The site in question on the ribonuclease P protein component of an unclassified Candidatus Kentron mixes exposed aromatic and aliphatic side chains with many arginines and lysines. A binder has to cover nonpolar surface while accommodating long, positively charged neighbours.

Target sequence: MNPIPASSQDSSSQDHPVSNGFPRSLRLRHKRDYARVFDAPCRSIDAIAVVLGRRNDQGVPRLGLAISKRRVRRAVARNRIKRLTRESFRTHRRQLQGLDVVIIAKAAMESIETADFFRSLERHWKKIRNRCDSS

Starting minibinder, 68 residues: QKELEEMDRLMYEAMIESVELSPEQRAVLAKGPGAKEFRAFLREASKLSPEEFDRKFREFIKARKKAQ

This is the structural model for those sequences.
Amino acid sequence: MNPIPASSQDSSSQDHPVSNGFPRSLRLRHKRDYARVFDAPCRSIDAIAVVLGRRNDQGVPRLGLAISKRRVRRAVARNRIKRLTRESFRTHRRQLQGLDVVIIAKAAMESIETADFFRSLERHWKKIRNRCDSS
Amino acid sequence: QKELEEMDRLMYEAMIESVELSPEQRAVLAKGPGAKEFRAFLREASKLSPEEFDRKFREFIKARKKAQ
């Protein structure tokens, strides 16, 4: 009989944050990276958002969010926009490979229903892909 | 022309929001350069490493504060 002295036994009970999280590797992290996108962006604009894109050398897609307190007053609304945008970005990673993307929220983004929110972002991803590839 | 200027203003505001400026730094930018001047700075500075960008950005703010 060999009891396993497993100090190396798994701690996988802590893995749920990973499945719900938005990893740092998918985030624009530096002011300089935002500045690059703002300098010469590919653009997609609708009633709820301005979406800016630029090719990167990283391979992975990266997301920056600009959600002003002036345009989106309620903190719960800003957090909802962050959550939904990150979810859509993450699930479209393959389509967005090699792009840095900044999303500037307009006031209307606060009150749009979830289904329309996702449909709007999916249209933006397609346009940004196409426009950044054409430039 | 108005749409391009509106876009520059939105991008300027977005940059200020995304970089977590101090209240003093925000006040300097609010009084100082317009979106076009800031964009010209970004065009040149965005070619630098992230660390060099941060240094140049601090210099840009400091220079604007002195001019006020």

At the start, the binder's first helix lies across the target's Tyr34, Phe38, Leu52 and Ile104, while its third and fourth helices meet the target helix running from Lys31 to Asp39. All structures, and the effect of every mutation, are computed rather than measured.

## Trial 1: P50R and R58E

The binder is altered by P50R and R58E, both in helix 4, and its predicted grip tightens. Pro50 only grazes the target's His30 and Arg32, whereas Arg50 rests against both and forms a salt bridge with Asp33, despite the target's Arg62 nearby. The binder's Asp54 also gains a hydrogen bond to His30. Position 58 makes no lasting contact either way, so Arg50 is the likelier cause, though it is not tested alone. Both mutations are carried forward.

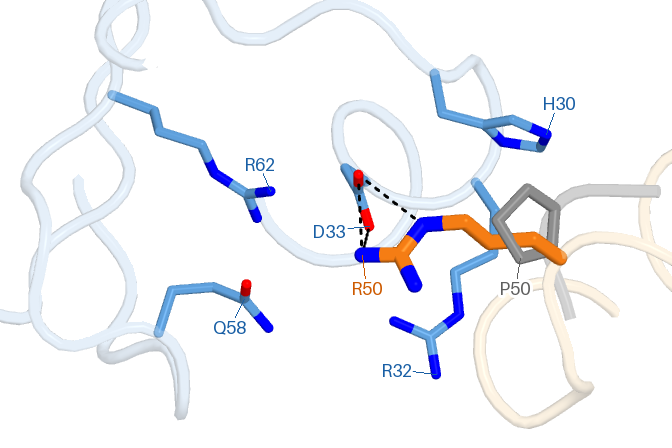
P50R beside the target's His30, Arg32, Asp33 and Arg62, with the old side chain gray, the new one orange and target residues blue. Only one of the repeated predictions is pictured each time, with dashes for its possible hydrogen bonds; only those that persist from model to model count as bonds in the text.

## Trial 2: M11I

Once M11I is made in helix 1, the binder is predicted to bind about as before. Met11 touches the target's Phe38 and Leu52; the shorter, branched isoleucine keeps only Phe38, at little apparent cost. The running best retains methionine.

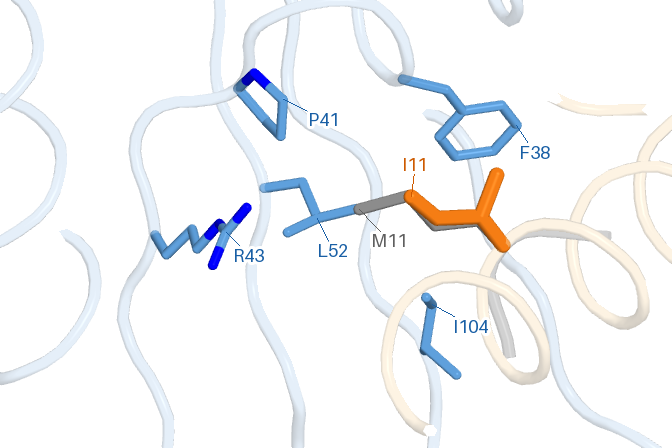
M11I with the target's Phe38, Pro41 and Leu52.

## Trial 3: S46E

With S46E, computed binding comes out far weaker than for the running best. Ser46, in helix 3, sits against the target's Ala35 and Arg36, its backbone hydrogen-bonded to Arg32. Glutamate loses these contacts and, although it pairs with the target's Arg54, brings negative charge close to Asp39. Both bulk and repulsion may count against it.

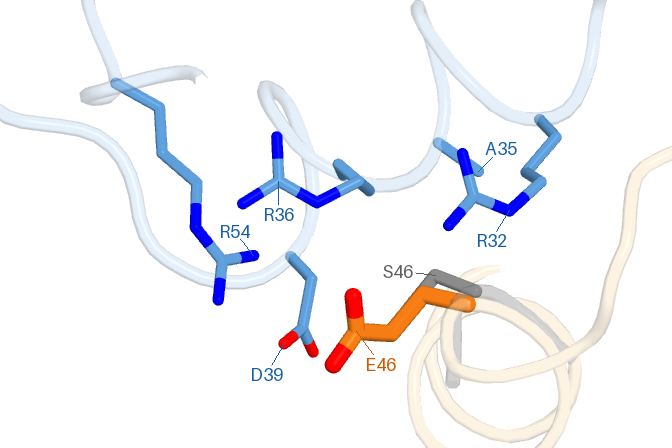
S46E among the target's Arg32, Ala35, Arg36, Asp39 and Arg54.

## Trial 4: F53E

F53E alters helix 4, and the modelled grip loosens greatly. Phe53 lies across the target's Lys31, Arg32 and Ala35, while glutamate keeps only Arg32, now with a salt bridge. The binder's Asp54 gains a salt bridge to Lys31, but its Met15 and Glu20 lose hold of that lysine. Charge pairing seems a poor substitute for a ring covering the nonpolar parts of these side chains.

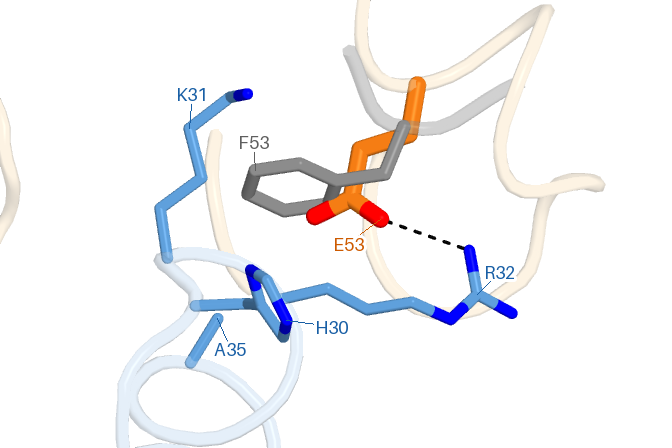
F53E with the target's His30, Lys31, Arg32 and Ala35.

## Trial 5: L10E and D54H

Once L10E and D54H are introduced, the binder is expected to bind far more loosely. Beforehand, Leu10 in helix 1 leans on the target's Arg71, and Asp54 in helix 4 hydrogen-bonds to His30. The variant cannot be placed reliably on the target, so there are no new contacts to interpret, and neither mutation can be singled out.

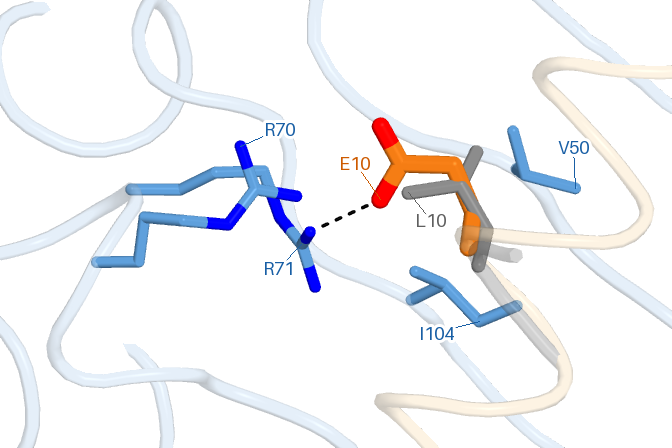
L10E near the target's Val50, Arg70, Arg71 and Ile104.

## Trial 6: E17W and L21Y

With E17W and L21Y, predicted binding is weaker than for the running best. Trp17 in helix 1 keeps glutamate's contact with the target's Ser68 and adds Lys69. In the following loop, Tyr21 settles on the target's Lys31, which leucine hardly reaches. However, the binder's Ser18 loses its hydrogen bond to the target's Leu65 backbone. That loss, or removing an acid beside a basic surface, may outweigh the extra packing.

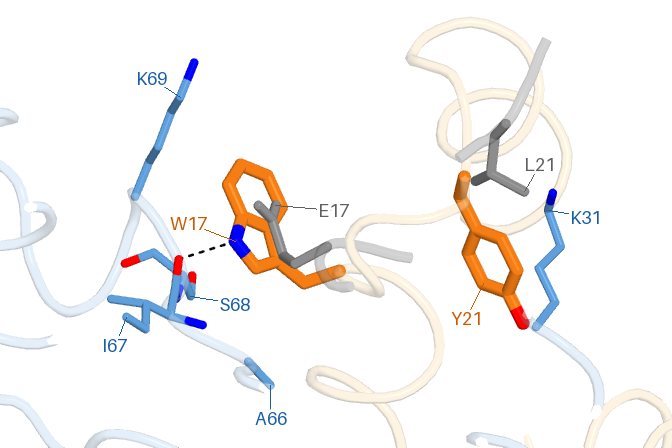
E17W and L21Y with the target's Lys31, Ser68 and Lys69.

## Trial 7: M11A and A14E

Helix 1 is altered by M11A and A14E, leaving the predicted grip much looser. Ala11 keeps the target's Phe38 but loses Leu52. Position 14 gives up Phe38 and Ile104 for Ala66, and the binder's Ser18 again loses its bond to Leu65. A carboxylate probably suits this nonpolar patch badly, but its effect cannot be separated from the shortening of Met11.

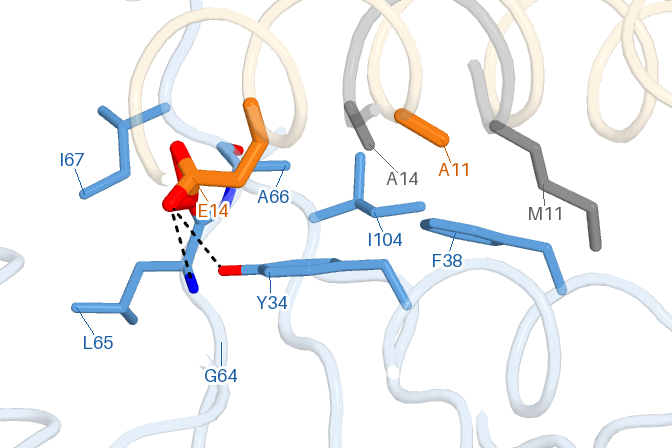
A14E and M11A by the target's Phe38, Leu65, Ala66 and Ile104.

## Trial 8: M11A and S46L

Once M11A is combined with S46L, the binder is modelled to bind far more loosely, and it shifts on the target. Ala11 only skims the target's Phe38 and Leu52, on which methionine rests. Leu46 meets the target's Lys31 and Ala35 but lacks serine's Arg36 contact and backbone bond to Arg32. The binder's Ser18 also comes away from Tyr34 and Leu65. Lost bulk at 11, added bulk at 46, or both could drive the shift.

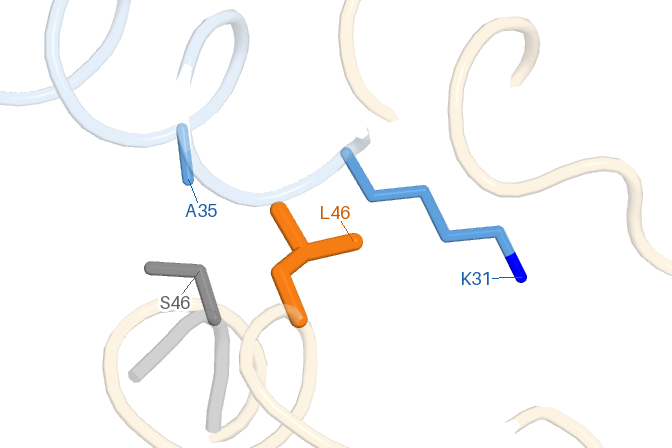
S46L with the target's Lys31 and Ala35, the old binder overlaid on the new pose.

## Trial 9: R43Y

With R43Y, computed binding comes out weaker than for the running best. Arg43 in helix 3 lies against the target's Asp39, which tyrosine scarcely reaches. A flexible, positive side chain plausibly suits this acidic spot better than a neutral ring.

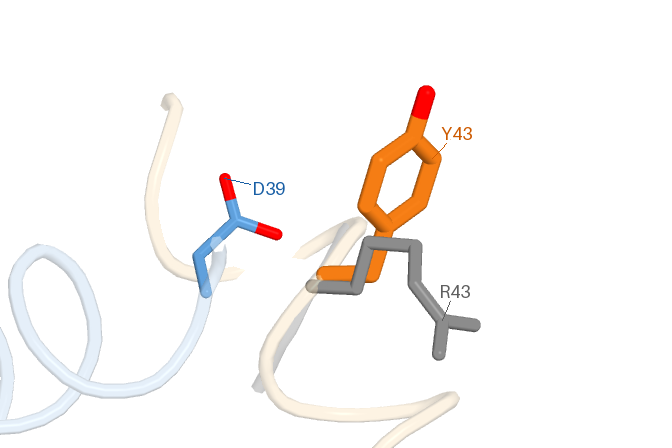
R43Y opposite the target's Asp39.

## Trial 10: M15F

The binder is altered by M15F in helix 1, and its predicted grip tightens. Both side chains contact the target's Lys31, Tyr34 and Phe38, so the gain may come from a rigid ring fitting the same aromatic neighbours more snugly. The binder's Glu17 also picks up the target's Ala66 and Ile67. M15F joins the running best.

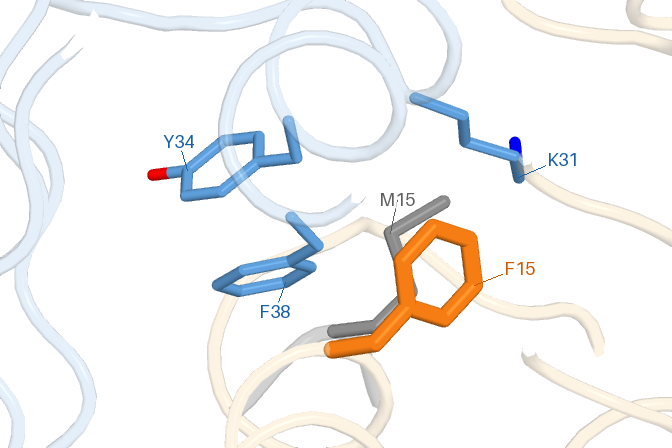
M15F with the target's Lys31, Tyr34 and Phe38.

## Trial 11: F15L

Once F15L is made, the binder is expected to bind more loosely. Leucine keeps the target's Tyr34 and Phe38 but loses Lys31, and the binder's Glu17 slips off Ile67. Methionine and phenylalanine both touch the lysine, suggesting that reach matters here as well as hydrophobicity.

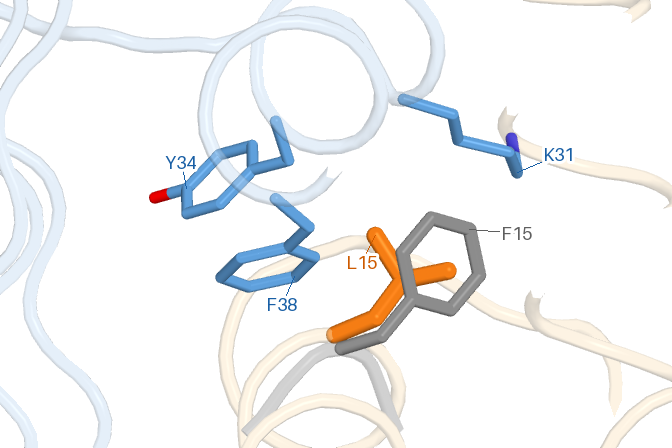
F15L with the target's Lys31, Tyr34 and Phe38.

## Trial 12: V19E

With V19E, modelled binding is weaker than for the running best. Val19, in the loop after helix 1, rests on the target's Lys31 and Tyr34. Glutamate leaves both for a salt bridge with Lys82, while the binder's Glu17 and Ser18 lose contacts along the target's Leu65 to Ile67. The new ion pair apparently does not repay those losses.

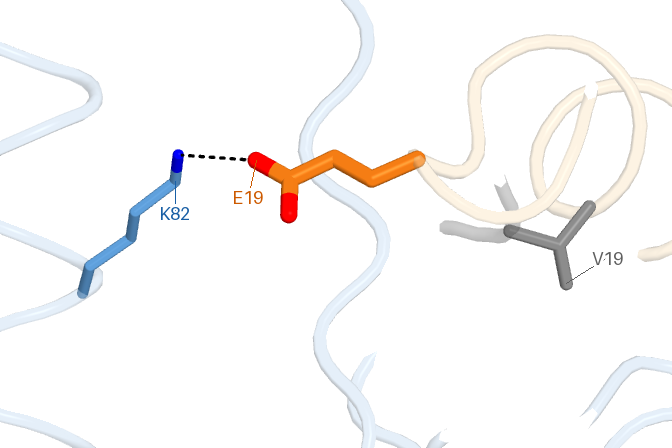
V19E and the target's Lys82, the old binder overlaid on the new pose.

## Trial 13: V19A

V19A alters the same loop, and the computed grip tightens. Alanine retains the target's Lys31 and Tyr34. Next to it, the backbone of Ser18 gains a hydrogen bond to Tyr34, and Glu20 bonds backbone to backbone with the target's Arg29. A smaller side chain may let the loop settle closer, although the binder's Ala14 and Glu17 give up some packing. V19A is carried forward.

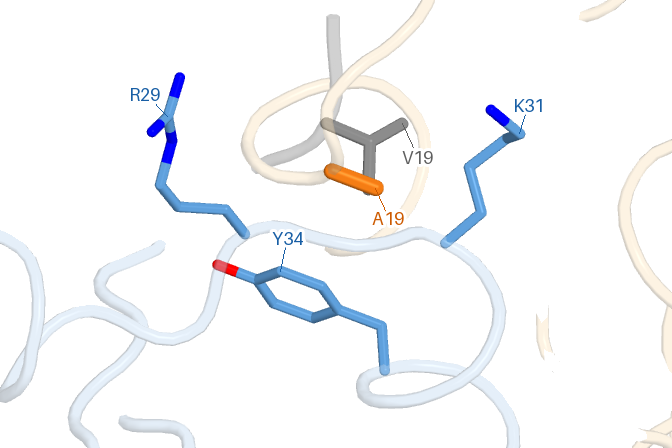
V19A with the target's Arg29, Lys31 and Tyr34.

## Trial 14: M11I and K47R

Once M11I and K47R are introduced, the binder is predicted to bind more loosely. Met11 now contacts the target's Pro41 as well as Phe38 and Leu52, and isoleucine keeps only Phe38. The binder's Ser18 loses its hydrogen bonds to Tyr34 and Leu65. Loop position 47 has no persistent partner as lysine or arginine, so the contacts point toward M11I without isolating it.

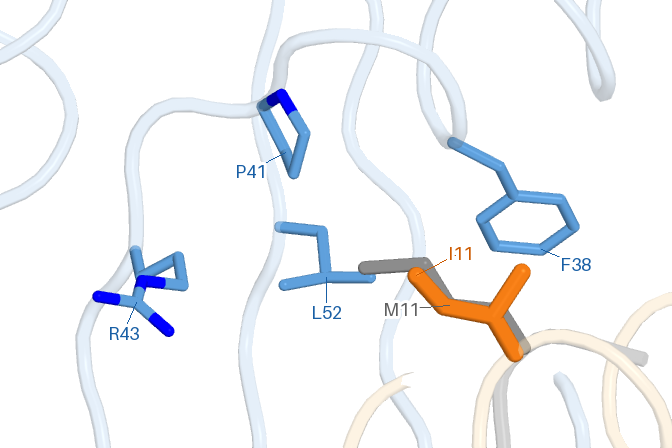
M11I near the target's Phe38, Pro41, Arg43 and Leu52.

## Trial 15: M11I

With M11I alone, predicted binding comes out weaker than for the running best. Isoleucine again loses the target's Pro41 and Leu52, and the binder's Ser18 loses its bond to Leu65, so the setback does not require K47R. The same mutation is roughly neutral in trial 2, perhaps because methionine has no Pro41 contact to lose there. Tolerance of a mutation can change as the surrounding design changes.

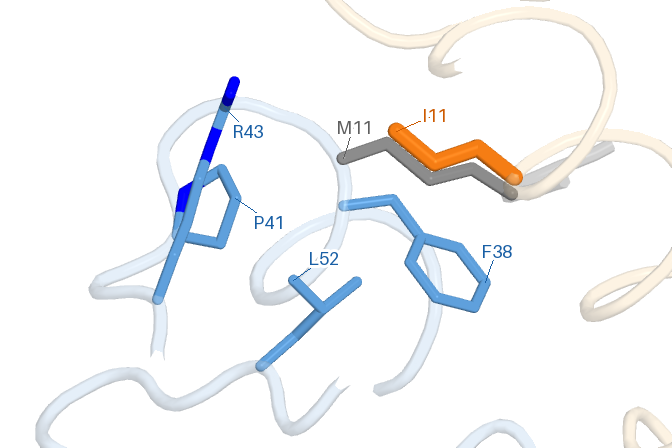
M11I with the target's Phe38, Pro41, Arg43 and Leu52.

## Trial 16: F53L

The binder is altered by F53L, and its modelled grip loosens sharply. Leucine keeps the target's Lys31 and Arg32 but misses Ala35. As with F53E, the binder's Ser46 also loses Ala35, and Glu20 loses its backbone bond to Lys31. Since charged and aliphatic replacements both fare badly, the ring's size and shape appear to matter.

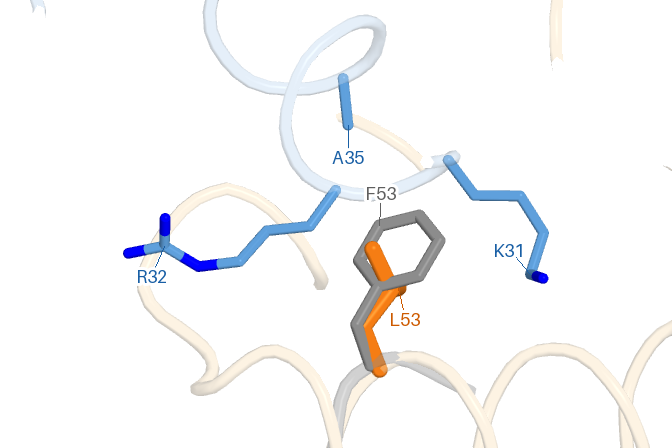
F53L with the target's Lys31, Arg32 and Ala35.

## The final design

The overall best carries M15F, V19A, P50R and R58E. It is predicted to bind far better than the start, with a confidently modelled interface.

Final sequence: QKELEEMDRLMYEAFIESAELSPEQRAVLAKGPGAKEFRAFLREASKLSREEFDRKFEEFIKARKKAQ

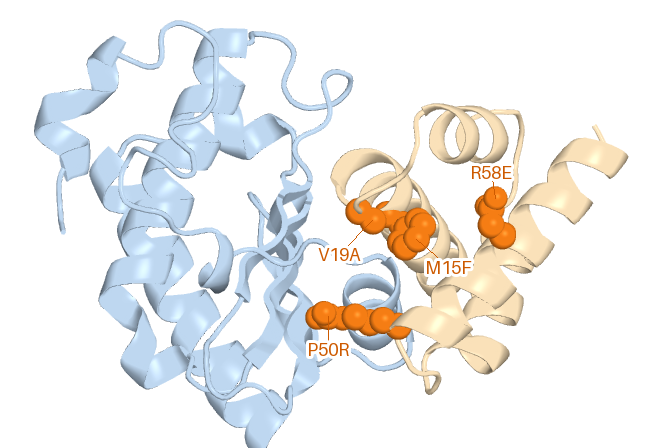
The final complex, with the target pale blue, the binder pale orange and side chains that differ from the start as orange spheres.

## What this target wants

The predictions favor nonpolar cover for the target helix from Lys31 to Phe38: aromatic rings at binder positions 15 and 53, and a long, flexible methionine at 11 reaching on to Pro41 and Leu52. They favor small residues alongside, with alanine at 19, serine at 46 and, less certainly, alanine at 14. The binder's Ser18 bond to the target's Leu65 backbone seems worth preserving, as several poorer variants lose it.

Charge is best matched locally. The binder's Glu13, Glu20 and Asp54 pair with basic target residues, while arginine is favored at 43, near Asp39, and probably at 50, by Asp33. The predictions argue against trading packing for a salt bridge at 19, 46 or 53, and against replacing either interface phenylalanine with leucine.